Substitutions in a nanobody directed at a Mycobacterium ahvazicum thioesterase

Target thioesterase sequence, possibly one domain of the protein: MNVVHYLDFGSDAADALVRRIGVDETYRAKRRLGLFTAEHHLRYYSELIKDDTVDVYARVLQRSAKVVHLMSFTVDRHRQRLSGTLEIVLVHVDLVRRRPEAIPADIAAGLDEHIGSSSRLGWVAPICGAMGVRP

Starting nanobody sequence: QVQLQESGGGLVQAGGSLRLSCVASGRTFSLRRFVWFRQAPGKERKFVAAIFRSRASYAESVKGRFTISRDNAKNTVHLQMNSLKPEDTAVYYCHSYSNSEPGDYWGKGTQVTVSS

The two are predicted to dock like this:
């Protein structure tokens, strides 16, 4: 499997997660706010063959006032093993002023709920150590 | 830099079908997200459907009746609207944006009228 498929899988899962939290096309159109992708980091753990069935999960690792740090996981369904990860940094922006803008309280609460759920899973995300949010 | 032109609107009886098209200019068509919004008179614009790459999403009110698709070779996004209802009457707008490039773009809209 080529790198484009891993980016597709990981990006789609991250997109679905932020949409469930409320950052969707309506949010963008009405509030004139959005998430802008700043960084990707992709890791490969095992080979996938074209048309293999995968499960893709996304987790919120952490956030700041304006930045979201996510990871998505591509899992080989048949072999029940991790195939790859996509580490993602998103910047929350004001689309009119075209600069970083604080995440609204409703969205921040949803992100924090997902951070809480992920921290209780008893695992350590394979972050690259060169990206993320700062206190 | 991106221009969007909708077509395919018109008058149709309830239960009928229409196919909308949005032709986009620009060199990054395949990298952009495309969204259909609709606006009934005196109402806010409302989300209908979106497509990014091959992945589509729909408003609950149109799931199972509407299908969004894209043709990268023709720089065109389609909205197939089946089982149309009077409440689908609106101006339909094509919208495009990217999470990696600046610019949110809107078409001028195409009228869809569903008679009962």
């Amino acid at each position: 499997m080529n790198v484009v498929h891993y980016l597709d899988f990981g990006s789609d899962a991250a997109d679905a997660l932020v949409r469930r939290i409320g950052v969707d096309e309506t949010y963008r159109a009405k509030r004139r706010l959005g998430l802008f992708t700043a960084e990707h980091h992709l890791r490969y753990y095992s080979e996938l063959i074209k048309d293999d069935t995968v499960d893709v999960y996304a987790r919120v690792l952490q956030r700041s006032a304006k930045v979201v740090h996510l990871m998505s996981f591509t899992v080989d369904r048949h072999r029940q093993r991790l195939s790859g990860t996509l580490e993602i940094v998103l910047v929350h922006v004001d689309l009119v002023r075209r600069r970083p803008e604080a995440i609204p309280a409703d969205i921040a609460a949803g992100l924090d709920e997902h951070i809480g759920s992920s921290s209780r899973l008893g695992w350590v995300a394979p972050i690259c150590g060169a990206m993320g949010v700062r206190p | 830099q991106v221009q969007l032109q909708e077509s395919g609107g018109g008058l149709v009886q309830a239960g009928g079908s229409l196919r909308l098209s949005c032709v986009a200019s620009g060199r990054t068509f395949s990298l952009r997200r495309f969204v259909w919004f609709r606006q009934a008179p005196g109402k806010e614009r409302k989300f209908v459907a979106a497509i990014f790459r091959s992945r589509a999403s729909y408003a609950e009110s149109v799931k199972g009746r509407f299908t969004i698709s894209r043709d990268n070779a023709k720089n065109t996004v389609h909205l197939q609207m089946n089982s149309l209802k009077p409440e689908d009457t609106a101006v339909y707008y094509c919208h495009s944006y990217s999470n990696s490039e600046p610019g949110d773009y809107w078409g001028k809209g195409t009228q869809v009228t569903v008679s009962s």

The site included a helical stretch bearing the acidic target residues Asp8, Asp12 and Asp15 along with Arg19, and another bearing Glu25, Arg28, Ala29 and Lys30. Nearby lay the loop residues Arg32 and Leu95 and a strand surface including Phe36, Thr37, His40, Val93 and Arg98. The starting binder met the aspartates with arginines from CDR1 and CDR2, covered Glu25 and Ala29 largely with framework residues, and reached the strands with CDR3. Numbering runs sequentially along each chain rather than by an antibody scheme. All complexes were modeled, and every outcome is a prediction rather than a measurement.

Round one changed the binder's arginine 55 to histidine, in CDR2, and predicted binding stayed about the same. The arginine had rested against the target's Asp12 and formed a salt bridge with it. Histidine kept the contact and offered a hydrogen bond instead, which suggests that a full positive charge was dispensable here. The starting design remained the running best.

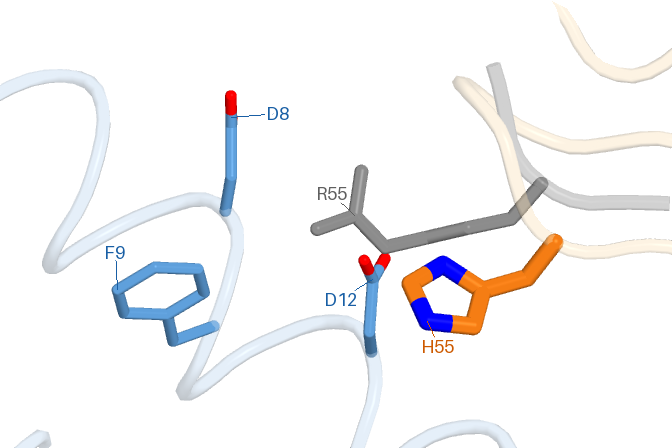
Arginine 55 to histidine near target Asp8, Phe9 and Asp12, with the old side chain in gray, the new one in orange and target residues in blue. Dashes in these pictures mark polar contacts in a single prediction; the text goes by what most predictions agree on, which may be fewer bonds.

In round two, aspartate 104 to tyrosine in CDR3 was predicted to diminish binding greatly. The aspartate had formed a salt bridge with the target's Arg28, whereas the tyrosine leaned against Leu95. A nonpolar contact was apparently poor compensation for a charge pair at this basic part of the site, and the substitution was dropped.

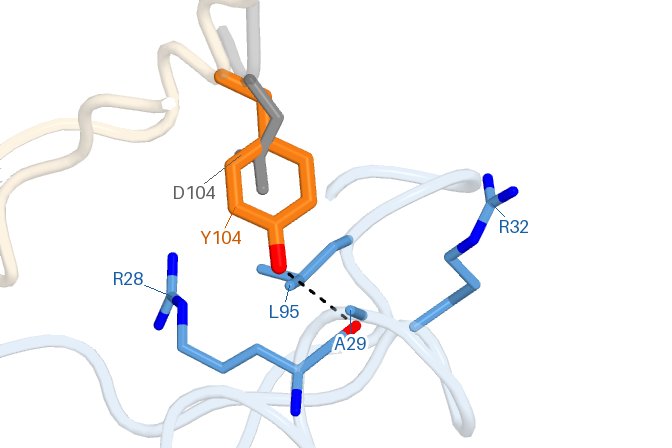
Aspartate 104 to tyrosine, with target Arg28, Ala29, Arg32 and Leu95.

Round three took tyrosine 97 to phenylalanine in CDR3, with little change in predicted affinity. The tyrosine had hydrogen-bonded to the target's Glu25 and lain against both Glu25 and Arg28. Without the hydroxyl, only the Arg28 contact remained, while the binder's Ser57 gained a hydrogen bond to target Arg19. Either the hydroxyl contributed little or the new bond offset its loss. Tyr97 stayed.

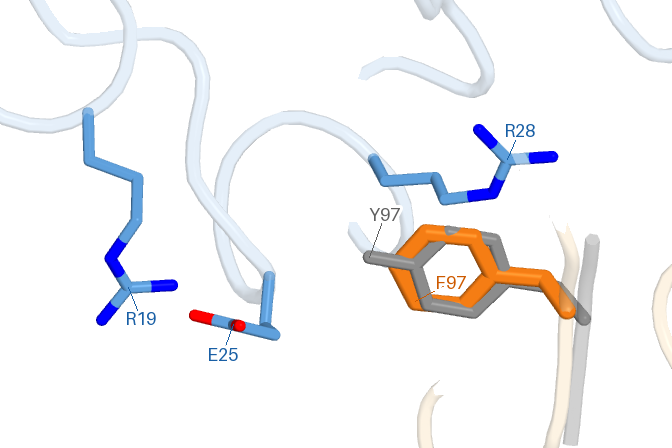
Tyrosine 97 to phenylalanine, with target Arg19, Glu25 and Arg28.

Proline 102 to arginine, the CDR3 substitution of round four, was predicted to be harmless but no help. Proline had sat against the target's Arg98, and the new arginine only grazed that residue, as might be expected of two positive side chains. It found no other partner and was not kept.

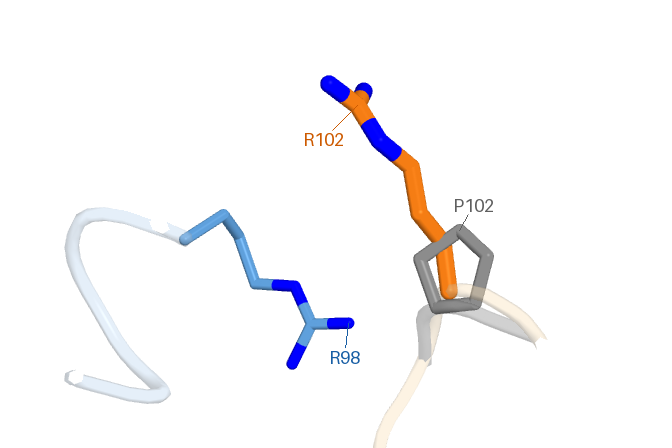
Proline 102 to arginine, with target Arg98.

Round five combined arginine 55 to serine, asparagine 99 to alanine and aspartate 104 to glutamate, and predicted binding was weaker. Ser55 lost the salt bridge and most of the contact with target Asp12. Ala99 preserved the backbone-to-backbone hydrogen bond with target Thr37, which needs no particular side chain, and Glu104 paired with both Arg28 and Arg32 of the target. The binder's Tyr97 also stopped packing against Glu25. The loss could not be assigned to any one substitution, and none was carried forward.

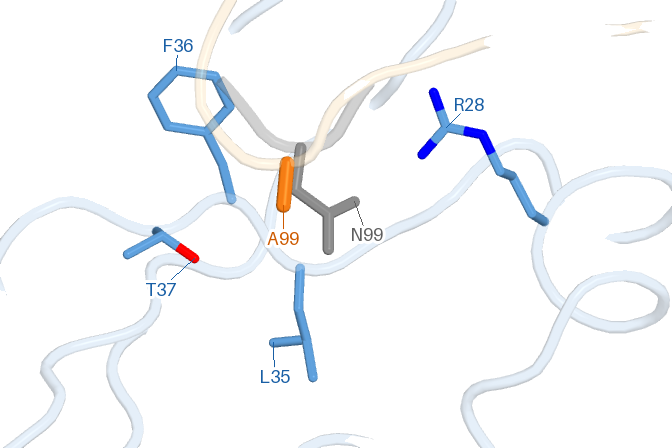
Asparagine 99 to alanine, with target Arg28, Leu35, Phe36 and Thr37.

With serine 100 to tyrosine in round six, predicted affinity rose. The small CDR3 serine had scarcely reached the target's Phe36, but the tyrosine lay against Thr37 and His40. The ring probably helped by covering strand surface that serine had left open. The binder's Ser57 also hydrogen-bonded to Arg19, though that bond had appeared in earlier variants that brought no gain. The Tyr100 design became the running best.

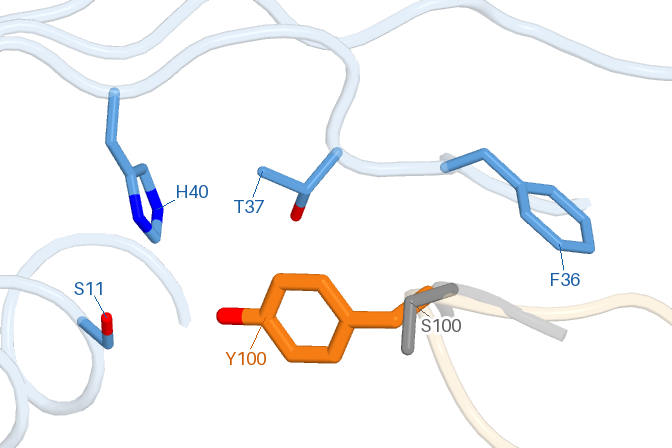
Serine 100 to tyrosine, with target Ser11, Phe36, Thr37 and His40.

Round seven introduced serine 57 to proline, asparagine 99 to leucine and proline 102 to aspartate, which together left predicted binding essentially level. Pro57, in CDR2, gave up the hydrogen bond to target Arg19, while Leu99 retained the backbone bond to Thr37. Pro102 had only brushed target Phe36 in the running best, and Asp102 formed a salt bridge with Arg98. The binder's Arg55, however, lost its bridge to Asp12. Gains and losses may have canceled, and the set was not adopted.

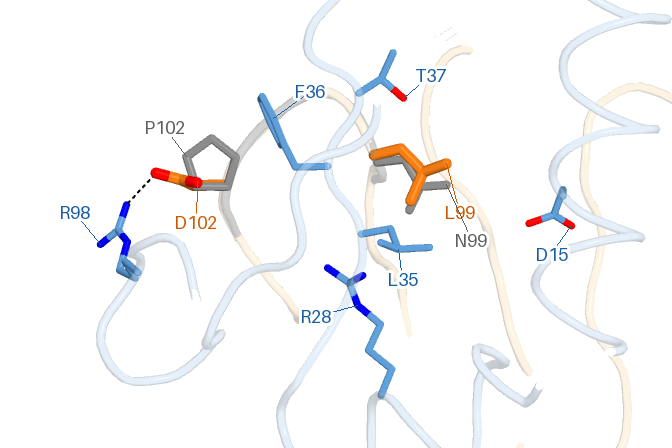
Asparagine 99 to leucine and proline 102 to aspartate, with target Asp15, Arg28, Leu35, Phe36, Thr37 and Arg98.

Serine 98 to tryptophan, in round eight, made no appreciable difference to predicted affinity. This CDR3 serine had been in marginal contact with target Arg28, and the tryptophan found no consistent partner at all. Elsewhere, the binder's Pro102 settled against Val93 and Arg98 while its Arg55 lost a salt bridge to Asp15, among other shifts. Bulk that did not engage the target seemed to add nothing, and Ser98 stayed.

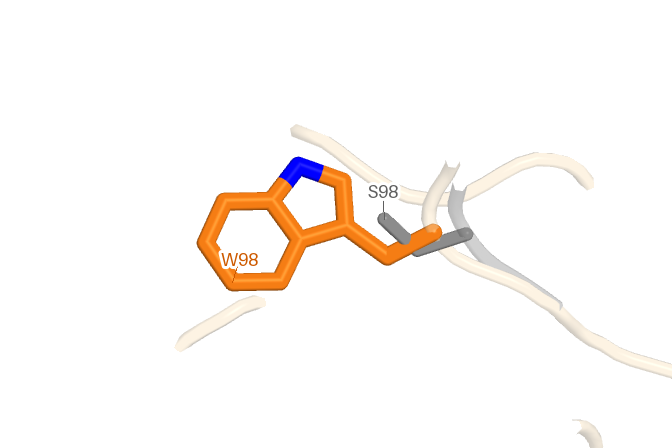
Serine 98 to tryptophan, with no target residue close enough to be drawn.

In round nine, arginine 53 to tyrosine in CDR2 gave what was expected to be a weaker binder. In the running best, the arginine formed salt bridges with the target's Asp8 and Asp12, lay along Asp8 and hydrogen-bonded to its backbone. Tyrosine retained only the packing. The acidic helix evidently favored a positive group able to make several polar contacts at once, so Arg53 was retained.

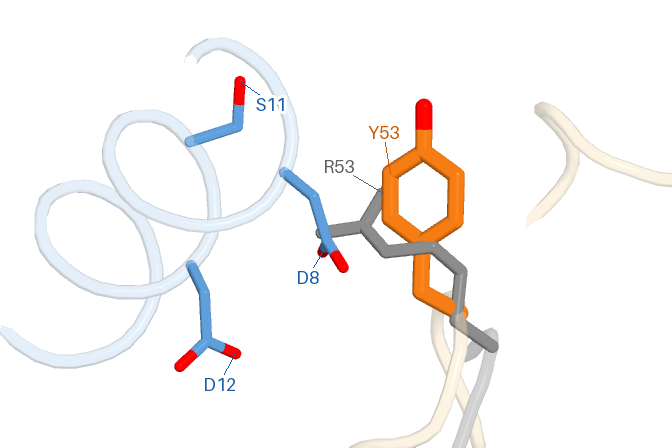
Arginine 53 to tyrosine, with target Asp8, Ser11 and Asp12.

Round ten brought together serine 54 to glycine, tyrosine 100 to asparagine and proline 102 to methionine, and predicted binding held about steady. Position 54, in CDR2, made no lasting target contact in either form. Asn100 surrendered the tyrosine's packing with target Thr37 and His40, while Met102 reached Phe36, Val93 and Arg98. The binder's Asp104 also switched partners from Arg28 to Arg32. A loss at one CDR3 position may have masked a gain at the other, but this round alone could not show that. The running best was unchanged.

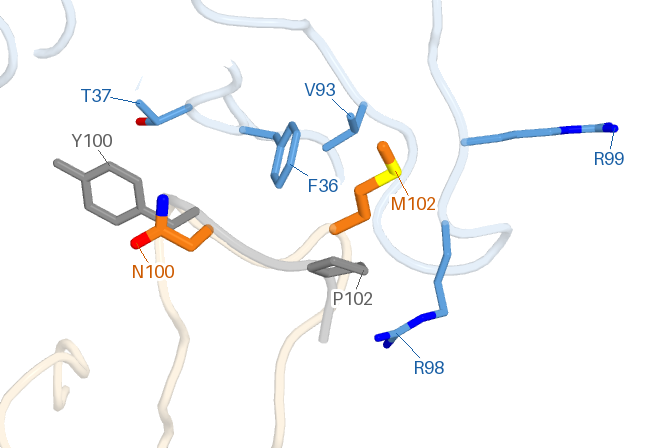
Proline 102 to methionine and tyrosine 100 to asparagine, with the old binder laid onto the new pose and target Phe36, Thr37, Val93, Arg98 and Arg99.

Round eleven tested aspartate 104 to valine, and predicted affinity fell. Like the earlier tyrosine, valine exchanged the salt bridge with target Arg28 for contact with Leu95, and extra packing by the binder's Pro102 did not make up for it. Two uncharged residues of very different size had now fared poorly here, pointing to the missing negative charge as the likely cause. Asp104 was kept.

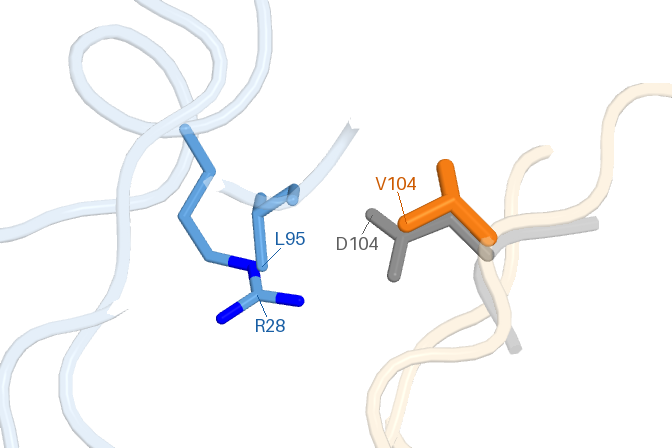
Aspartate 104 to valine, with target Arg28 and Leu95.

Arginine 33 to asparagine, arginine 55 to tyrosine and tyrosine 100 to isoleucine made up round twelve, and predicted binding was far weaker. In the running best, Arg33 in CDR1 had paired with target Asp15 despite the nearby positive charge of Arg19. Arg55 had bridged Asp12 and Asp15, and Tyr100 had covered Thr37 and His40. The variant could not be placed reliably on the target, so its contacts were unknown. Removing two positive charges from the acidic helix along with the aromatic ring was plausibly too much at once, though their separate costs were unresolved. All three were discarded.

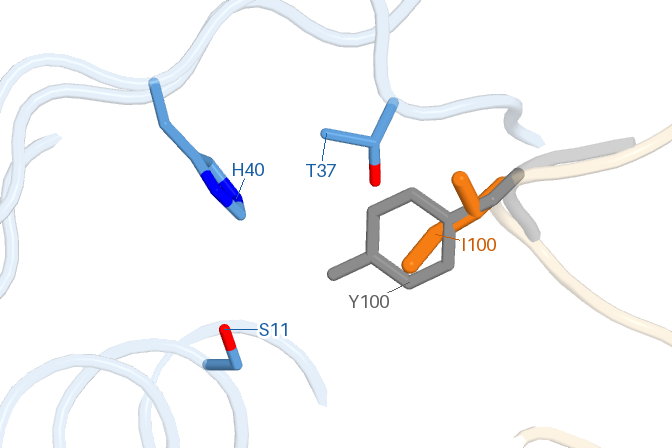
Tyrosine 100 to isoleucine, with the variant laid onto the earlier design's pose and target Ser11, Thr37 and His40.

In round thirteen, proline 102 to methionine on its own was predicted to boost binding. Where proline had just skimmed target Phe36, the long, flexible methionine fitted against Phe36, Val93 and Arg98. This largely nonpolar patch seemed to suit it better than the charged residues tried earlier. Nearby, the binder's Asn99 added a backbone hydrogen bond to Thr37 and its Asp104 gained a salt bridge to Arg32, although a few contacts with the helices were lost. The result supported the idea that losing Tyr100 had hidden this benefit in round ten. The design with Tyr100 and Met102 became the running best.

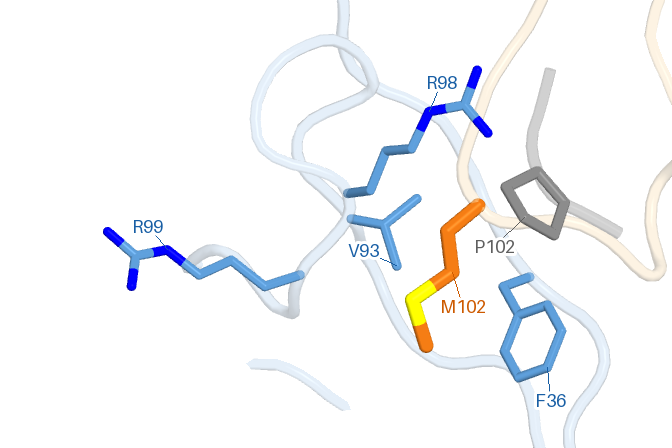
Proline 102 to methionine, with target Phe36, Val93, Arg98 and Arg99.

Glycine 103 to valine, in round fourteen, was predicted to be harmful. The CDR3 glycine had lightly touched the target's Arg28, Leu95 and Arg98. Valine pressed against Arg98 and the binder's Asp104 regained its bridge to Arg28, but Tyr97 lost its hydrogen bonds to target Arg19 and Glu25. These mixed changes did not clearly explain the decline. A branched side chain may have strained a loop shape that glycine allowed, and Gly103 stayed.

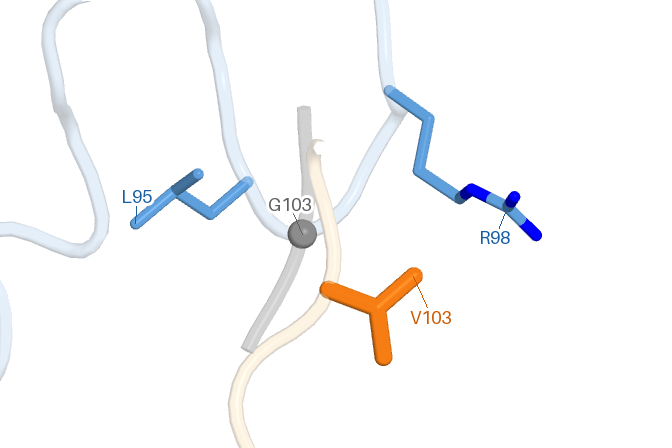
Glycine 103 to valine, with target Leu95 and Arg98.

Round fifteen changed serine 30 to arginine, leucine 31 to glutamate and arginine 55 to lysine, and predicted binding was stronger. Neither CDR1 position had been in steady contact with the target. Arg30 now formed a salt bridge with target Asp8, while Glu31 sat near that same aspartate, a normally unfavorable pairing. Lys55 lost the bridge to Asp12 and made no stable contact. The new Arg30 bridge was the most plausible source of the gain, but no variant isolated it. All three substitutions were carried forward.

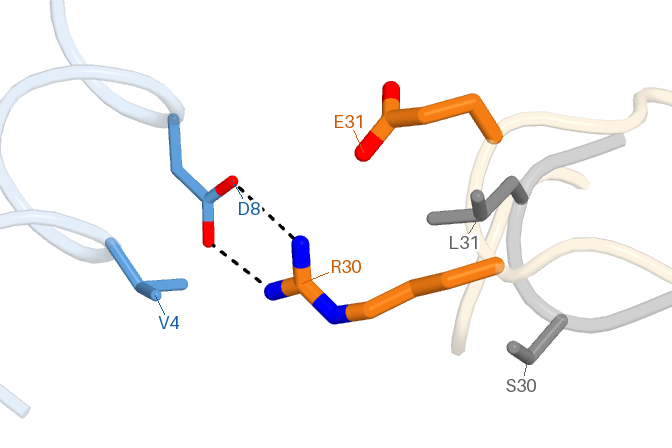
Serine 30 to arginine and leucine 31 to glutamate, with target Val4 and Asp8.

This design was the best overall, differing from the start by Arg30, Glu31, Lys55, Tyr100 and Met102. It was expected to be a much stronger binder than the starting nanobody, and its interface was modeled with confidence.

Final nanobody sequence: QVQLQESGGGLVQAGGSLRLSCVASGRTFRERRFVWFRQAPGKERKFVAAIFRSKASYAESVKGRFTISRDNAKNTVHLQMNSLKPEDTAVYYCHSYSNYEMGDYWGKGTQVTVSS

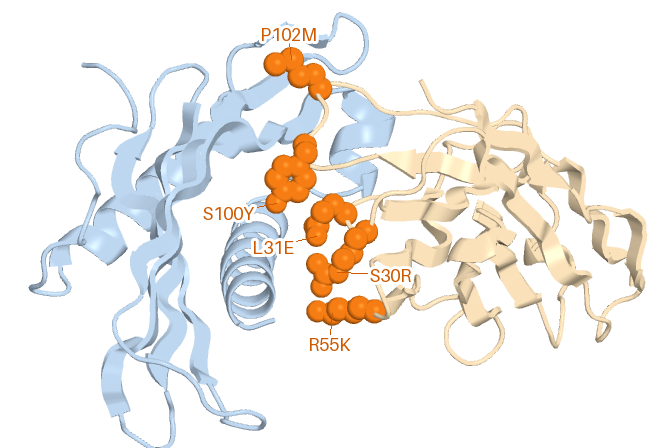
The whole final complex, with the target in pale blue, the binder in pale orange and the side chains that differ from the start as orange spheres.

For this target, the predictions favored positive charge facing the acidic helix. Binder Arg53, bridging Asp8 and Asp12, had the clearest support. Arg33 opposite Asp15 and Arg30 opposite Asp8 fitted the same pattern but were never tested alone, and position 55 was more forgiving. On the strand surface, the predictions favored large uncharged side chains, with tyrosine at binder position 100 against Thr37 and His40 and methionine at 102 against Phe36, Val93 and Arg98. They also favored an acid at 104, within reach of target Arg28 or Arg32, and glycine at 103. Binder position 99 held its backbone bond to Thr37 with each side chain tried. Tyr97 and the untested binder residues Val35, Phe37, Phe47 and Trp106 covered target Glu25, Arg28 and Ala29, while binder Glu44 paired with Lys30. The predictions argued against trading the charges at 53 or 104 for packing, putting a branched residue at 103, or removing Arg33, Arg55 and Tyr100 together, and they offered no reward for bulk at 98 or charge at 102.